A leucine on one helix of the target offers a nonpolar foothold among serine, threonine and arginine side chains. The target is a bacterial transcriptional regulator of the GntR family, and the binder is a minibinder of 63 residues, with two helices joined by a loop. Every structure and outcome here comes from a prediction model, and none from an assay.

Target sequence: MKLIISNVSGIPIYEQIKQQIKSAIMSGDLQKGETLPSLRTLAKELKISVLTVTRAYTELEQEGFVKNIQGRGCFVLDQGSELLKEQLICKIENNLLEAINTARVANISKEDLHNLLNILMEEK

Starting binder: SRRKRELLEFFEEAFDREMEEFLEENGLDEEDEEDAILIEIYYRIMGKAFLRELEEFERELDR

The two are predicted to dock like this:
């Protein structure tokens, strides 16, 4: 598993770890039942405190993406991809609400907003 | 924030020191397979305890 940590992003390192593990679960790079690296191994590879890795893993467990089995490791749960999909849908909804509010301020009609969305989706 | 970042660094340094003392006091060898399992378990237990304290202080900074 390849993680890329940025000290300049303004995002806490433990949050960066969480986001990249969630992305790996969604992409299939981490499959259900697969084991995450140990706390010490990941901290050593990234040259960060074990406490920071522990925070990331603990929060992922609390959010339902992984489960720690003492003495055996931290495992990706069966439902991790579904939970991640639900979180992504919520993020999309929030972004759309922000866009709708901006459109209201600019007097952009619902029809024009739909056309803009279609254009943006077609560019890829 | 800057204060939350400084708080995290303080806890990280304290945690690392605690783990070094644990290894020395118990003569644990990180290269030994059975010791590595015990070390990982201790890291997790103590890490959660440190995180609980850190989160309490972070909440007070948000007031």
């Amino acid at each position: 598993m390849k993680l890329i940590i940025s000290n300049v992003s303004g995002i806490p390192i433990y949050e960066q770890i969480k986001q990249q593990i969630k992305s790996a679960i969604m992409s299939g790079d981490l499959q259900k039942g697969e084991t995450l690296p140990s706390l010490r191994t990941l901290a050593k590879e990234l040259k960060i405190s074990v406490l920071t890795v522990t925070r990331a893993y603990t929060e992922l467990e609390q959010e339902g993406f992984v489960k720690n089995i003492q003495g055996r490791g931290c495992f990706v749960l069966d439902q991790g991809s579904e939970l991640l999909k639900e979180q992504l849908i919520c993020k999309i909804e929030n972004n759309l609400l922000e866009a709708i509010n901006t459109a209201r301020v600019a007097n952009i009609s619902k029809e024009d907003l739909h056309n803009l969305l279609n254009i943006l989706m077609e560019e890829k | 924030s800057r204060r939350k970042r400084e708080l995290l660094e303080f806890f990280e340094e304290a945690f690392d020191r605690e783990m070094e003392e644990f290894l020395e006091e118990n003569g644990l060898d990180e290269e030994d397979e059975e010791d590595a399992i015990l070390i990982e378990i201790y890291y997790r237990i103590m890490g959660k305890a440190f995180l609980r304290e850190l989160e309490e202080f972070e909440r007070e900074l948000d007031r």

That leucine is the target's Leu51, and the binder's Glu12, Phe15 and Leu51 all rest against it. Further along the site, the binder's Glu40, Tyr43 and Arg44 meet the region around the target's Leu39 and Arg40. Each variant is built on the running best, initially the starting design, and compared with it.

The A36L variant is predicted to be destabilizing for binding. The binder's Ala36, in the second helix, only grazes the target's Arg40, and with leucine there the model cannot place the binder reliably. The larger side chain may crowd the arginine, though there is no trustworthy structure to show it. Alanine stays.

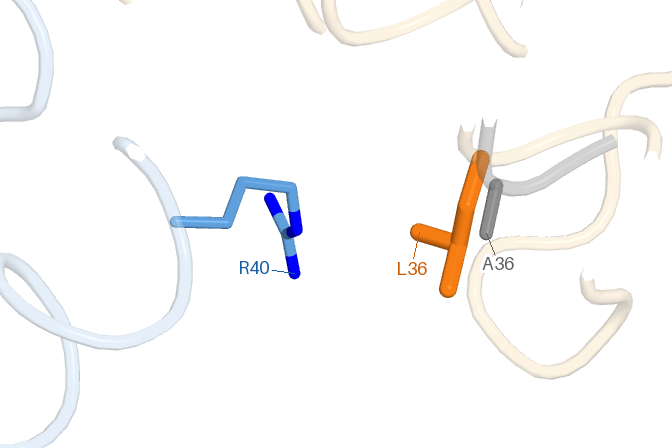
A36L beside the target's Arg40, with the old side chain in gray, the new one in orange and target residues in blue. Each close-up shows one of several predicted models, with close polar atoms joined by dashes; the text follows the consensus of the predictions, so the two can differ.

The binder bearing E30Q+E40L is expected to hold the target far less well than the running best. Its Glu30, in the loop, has only marginal contact with the target's Arg40, whereas its Glu40 lies against Ser38 and Leu39 and hydrogen-bonds to the Leu39 backbone. The variant has no dependable pose. Leucine's side chain cannot form that bond, which makes E40L the likelier cause, but the pair is dropped without being separated.

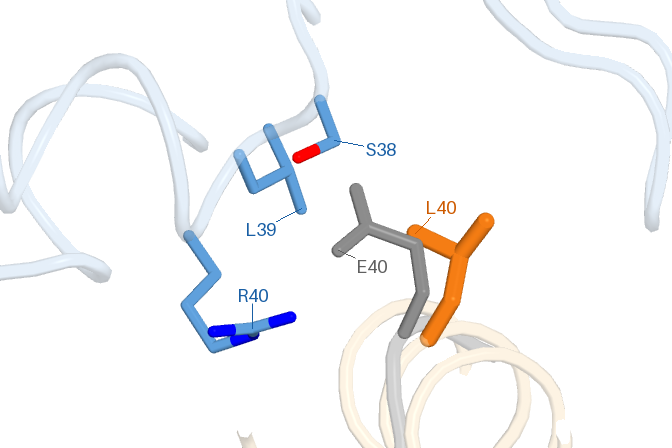
E40L near the target's Ser38, Leu39 and Arg40, with the variant superimposed on the earlier pose.

L8F+E30Y is expected to strengthen the complex. In the binder's first helix, Leu8 just reaches the target's Arg55, while Phe8 lies against Leu51, Thr52 and Arg55. In the loop, Tyr30 makes fuller contact with the target's Arg40 than glutamate does. Aromatic rings suit both the nonpolar stem and the flat charged head of arginine, so either could help. Elsewhere, the binder's Asp16 gains a hydrogen bond to the target's Ser49, and its Glu55 is no longer close to the like-charged target Glu59. Both substitutions are carried forward.

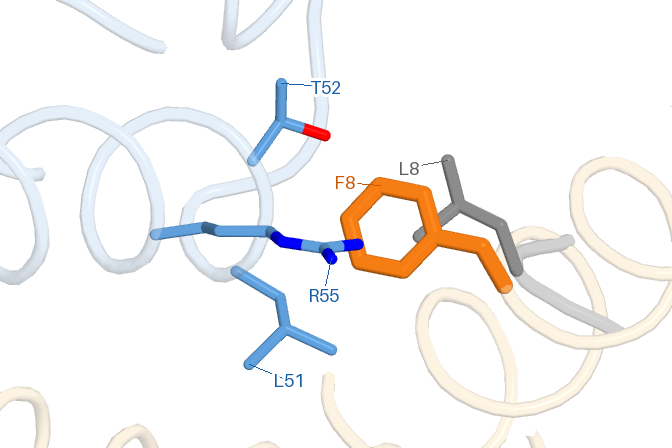
L8F with the target's Leu51, Thr52 and Arg55.

For R44W, the prediction in two words is far better. In the running best, the binder's Arg44, in the second helix, contacts the target's Leu39 and Asn68 and forms a salt bridge with Glu61. Tryptophan gives up the bridge, keeps both other contacts, adds Tyr57 and Cys74, and hydrogen-bonds to Asn68. This patch apparently rewards a broad, rigid ring with one hydrogen-bond donor more than it rewards a flexible charge. Trp44 joins the running best.

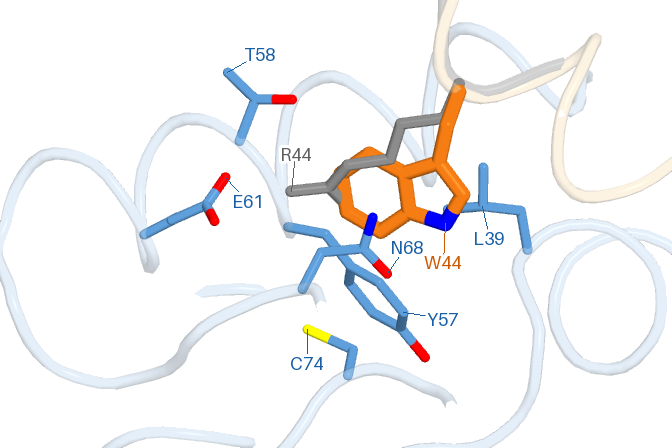
R44W among the target's Leu39, Tyr57, Glu61, Asn68 and Cys74.

I41N is computed to be neutral for binding. The binder's Ile41 leans on Gln70 and Gly71 in a target loop, and asparagine retains only Gln70. Meanwhile, the binder's Glu12 picks up a hydrogen bond to the target's Ser49. The loop seems content with a polar or a nonpolar neighbor, and isoleucine is retained.

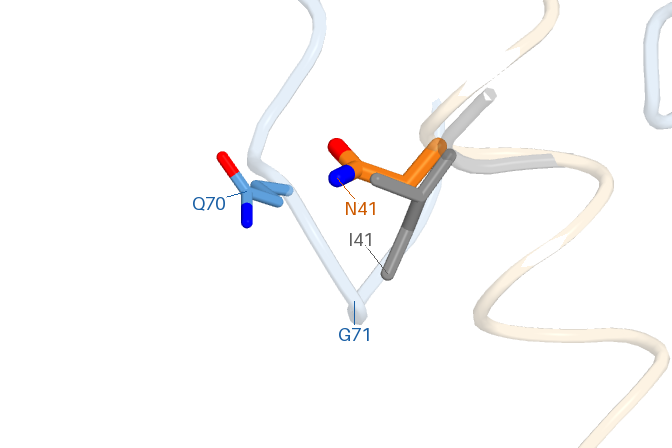
I41N next to the target's Gln70 and Gly71.

With E12D+F15L, the binder is predicted to stick less well than the running best. Glu12, in its first helix, lies along the target's Ser49 and Leu51 and hydrogen-bonds to Thr52. Aspartate, one carbon shorter, loses the bond and only brushes the other two residues. Phe15 covers the target's Val50 and Leu51, while leucine reaches Leu51 alone. Both substitutions reduce contact, so either or both may be responsible, and neither is kept.

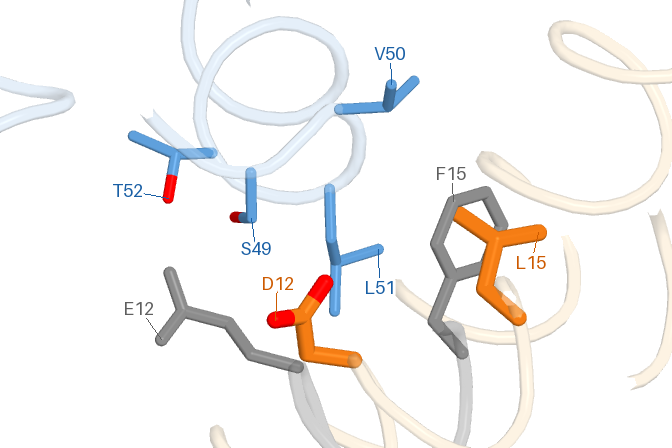
E12D+F15L facing the target's Ser49, Val50, Leu51 and Thr52.

I45S is expected to leave the complex about as stable as before. The binder's Ile45 skims the target's Gln70, and serine has no lasting contact, although the bond from binder Glu12 to target Ser49 appears again. So faint a contact is probably worth little. The running best is unchanged.

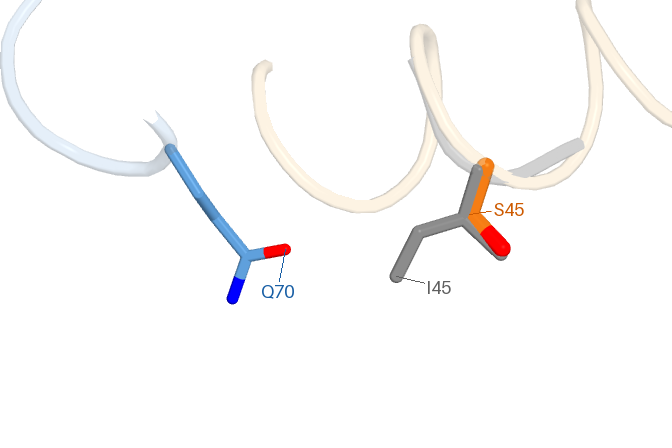
I45S near the target's Gln70.

In a word, the forecast for L54V is better. Leucine and valine at this position in the binder's second helix both sit at the very edge of the target's Arg55, so their own contacts do not explain the gain. The binder's Phe50 does come to rest on the target's Leu51, which may reflect a small adjustment around the shorter side chain. Val54 is carried forward.

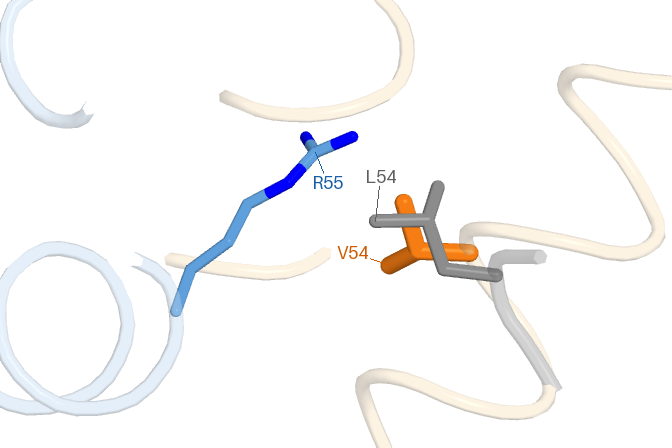
L54V beside the target's Arg55.

Y30E, which restores the original loop residue, is neutral for predicted binding. The binder's Tyr30 lies against the target's Arg40, and glutamate hardly reaches it, but the binder's Ile39 now makes contact with that arginine. The tyrosine thus looks dispensable, which suggests that Phe8 supplies much of the earlier joint gain. With no improvement from the reversal, Tyr30 stays.

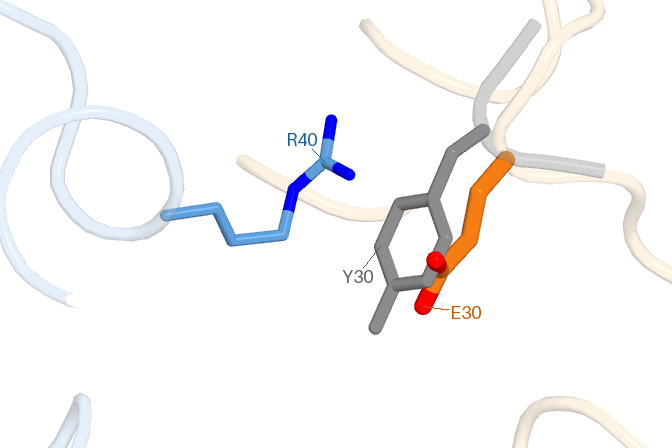
Y30E with the target's Arg40.

The binder carrying Y30F+E55P is modelled as gripping the target more weakly than the running best. Its Phe30 meets the target's Arg40 as tyrosine does, while its Pro55 loses the faint contact of Glu55 with the target's Gln62. These small differences explain little. Proline lacks the backbone hydrogen that a helix needs, so a disturbed second helix is a plausible cause, though it is not tested alone. The pair is set aside.

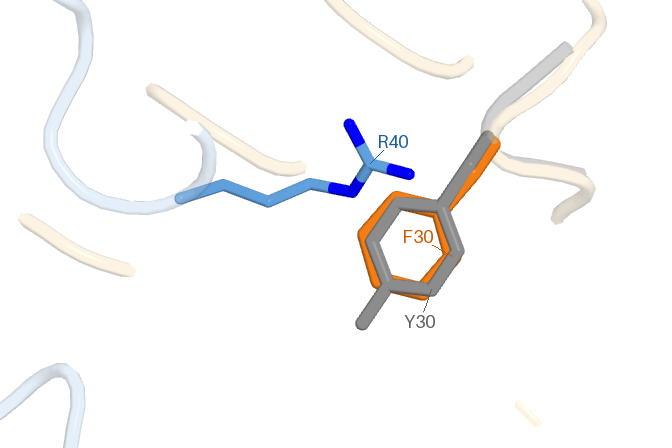
Y30F against the target's Arg40.

Y42E should leave the strength of the complex much the same, according to the model. Neither tyrosine nor glutamate at this position in the binder's second helix makes sustained contact with the target. The hydrogen bond from binder Asp16 to target Ser49 disappears at no evident cost, so it is probably a minor one. Tyr42 remains.

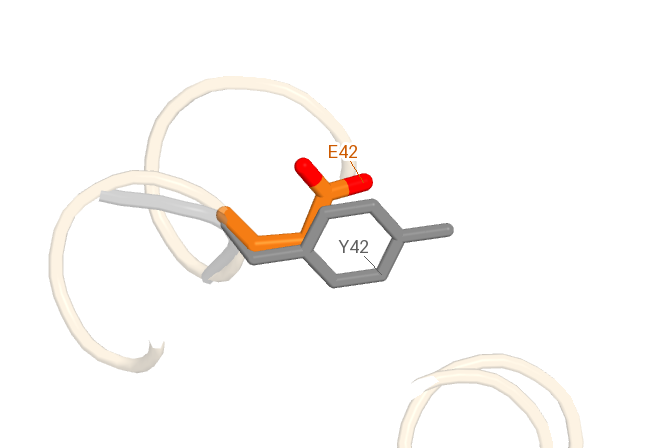
Y42E, with no target residue close enough to be drawn.

One word covers the prediction for E21Q+M46L: neutral. Position 21 is in the binder's first helix and position 46 in its second, and neither engages the target before or after. Such conservative exchanges away from the contact surface would be expected to matter little, and they are not adopted.

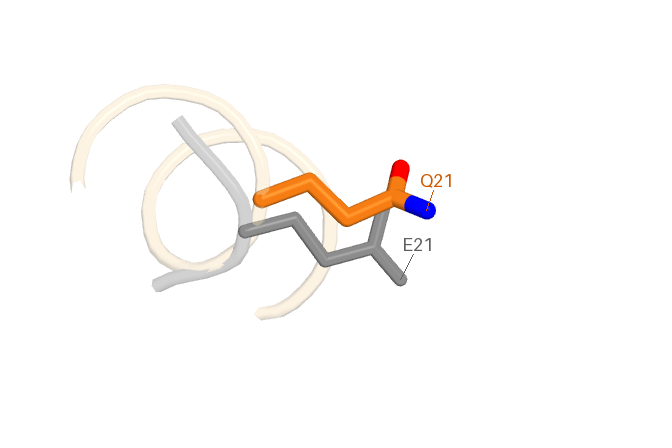
E21Q, with no target residue within drawing range.

E24R+E55A is likewise computed to be neutral for binding. The charge reversal at binder position 24, in the first helix, involves no steady target partner. Ala55 gives up the light touch on the target's Gln62, and the binder's Ile41 loses contact with Gly71. Since helix-friendly alanine is tolerated, the earlier setback with proline more likely reflects the backbone than the missing glutamate. The running best stands.

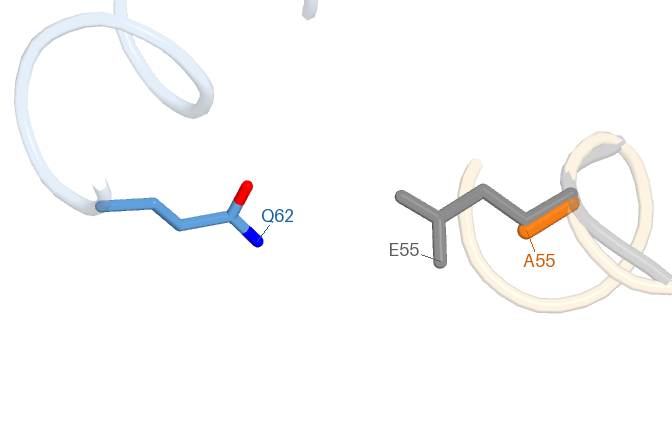
E55A near the target's Gln62.

The binder bearing E40K+E55P is predicted to stick far worse than the running best, and no reliable pose emerges. Lysine cannot accept the hydrogen bond that the binder's Glu40 receives from the target's Leu39 backbone, and it brings a positive charge near the target's Arg40. Pro55 again replaces the glutamate that skims Gln62. Proline's earlier appearance comes with a milder loss, so lysine probably adds damage of its own. Both are discarded.

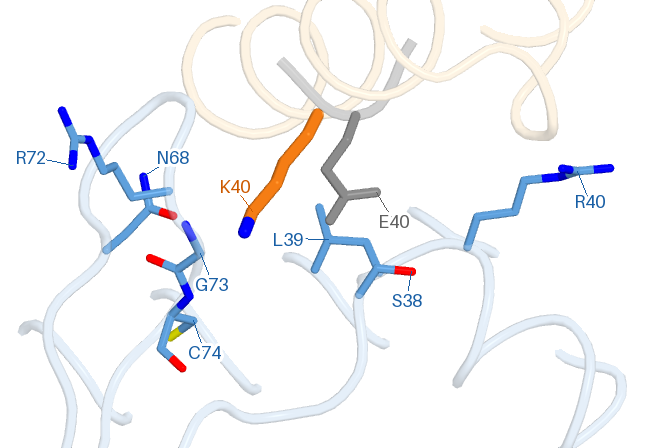
E40K with nearby target residues, including Ser38, Leu39 and Arg40.

E40D+F50L is expected to weaken the complex greatly. The binder's Asp40 keeps the negative charge but scarcely reaches the target's Ser38 and Leu39, and the backbone hydrogen bond is gone. Its Leu50 still contacts the target's Leu51, as Phe50 does. Elsewhere, binder Asp16 settles against target Ser49, and binder Glu55 again approaches the like-charged target Glu59. The clearest loss is at position 40, suggesting that reach matters there and that charge alone is insufficient. Neither substitution is kept.

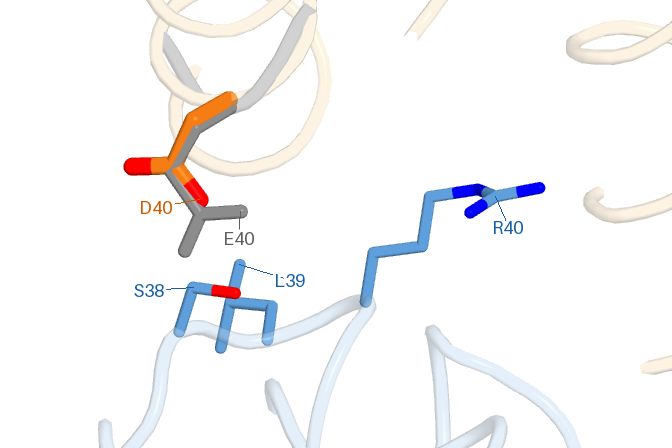
E40D beside the target's Ser38, Leu39 and Arg40.

Summed up in a word, I45K+K48R is neutral in the model. In the binder's second helix, Lys45 loses the marginal contact of isoleucine with the target's Gln70, as serine does. Arg48 preserves the salt bridge that Lys48 makes with the target's Glu61, so either positive side chain seems to serve. The pair is not carried forward.

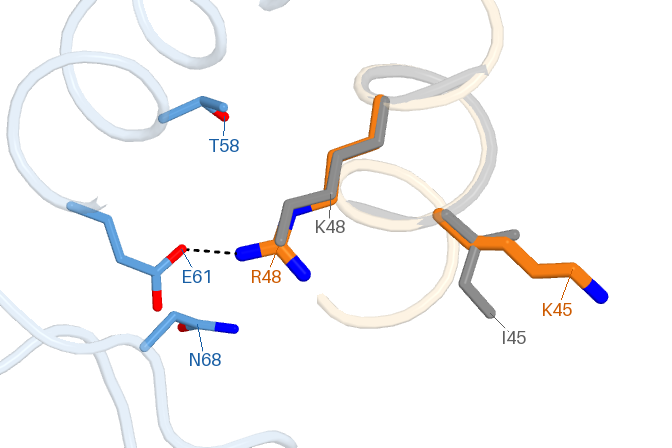
I45K+K48R with the target's Thr58, Glu61 and Asn68, the old binder superimposed on the new pose.

The best design overall carries L8F+E30Y+R44W+L54V. It is predicted to bind far better than the starting design, and its interface is modelled with confidence.

Final binder: SRRKRELFEFFEEAFDREMEEFLEENGLDYEDEEDAILIEIYYWIMGKAFLREVEEFERELDR

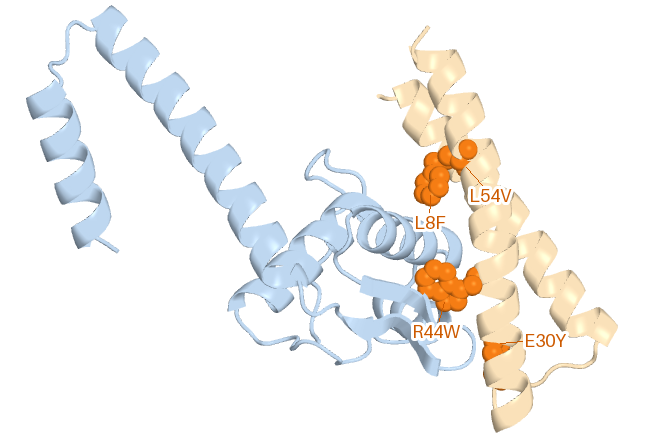
The whole final complex, with the target in pale blue, the binder in pale orange and the side chains that differ from the start as orange spheres.

For this target, the predictions favor a binder that covers two patches. At the first, tryptophan at binder position 44 spans the target's Leu39, Tyr57, Asn68 and Cys74, and gives the largest gain of any single substitution. Beside it, position 40 appears to need glutamate to reach the Leu39 backbone. All three variants that replace it fare far worse, although each has a second substitution.

At the other patch, the predictions favor nonpolar cover for the target's Val50 and Leu51, supplied by the binder's Phe8, Phe15, Tyr43, Phe50 and Leu51, with Glu12 long enough to hydrogen-bond to the target's Thr52. Valine is preferred to leucine at binder position 54, for uncertain reasons. Salt bridges from binder Lys48 to target Glu61 and from binder Glu58 to target Arg55 complete the modelled interface.

Binder positions 21, 24, 30, 41, 42, 45 and 46 show room for variation. The predictions argue against leucine in place of Ala36, shortening the side chains at 12 and 15 together, proline at 55 in the second helix and, most strongly, giving up Glu40.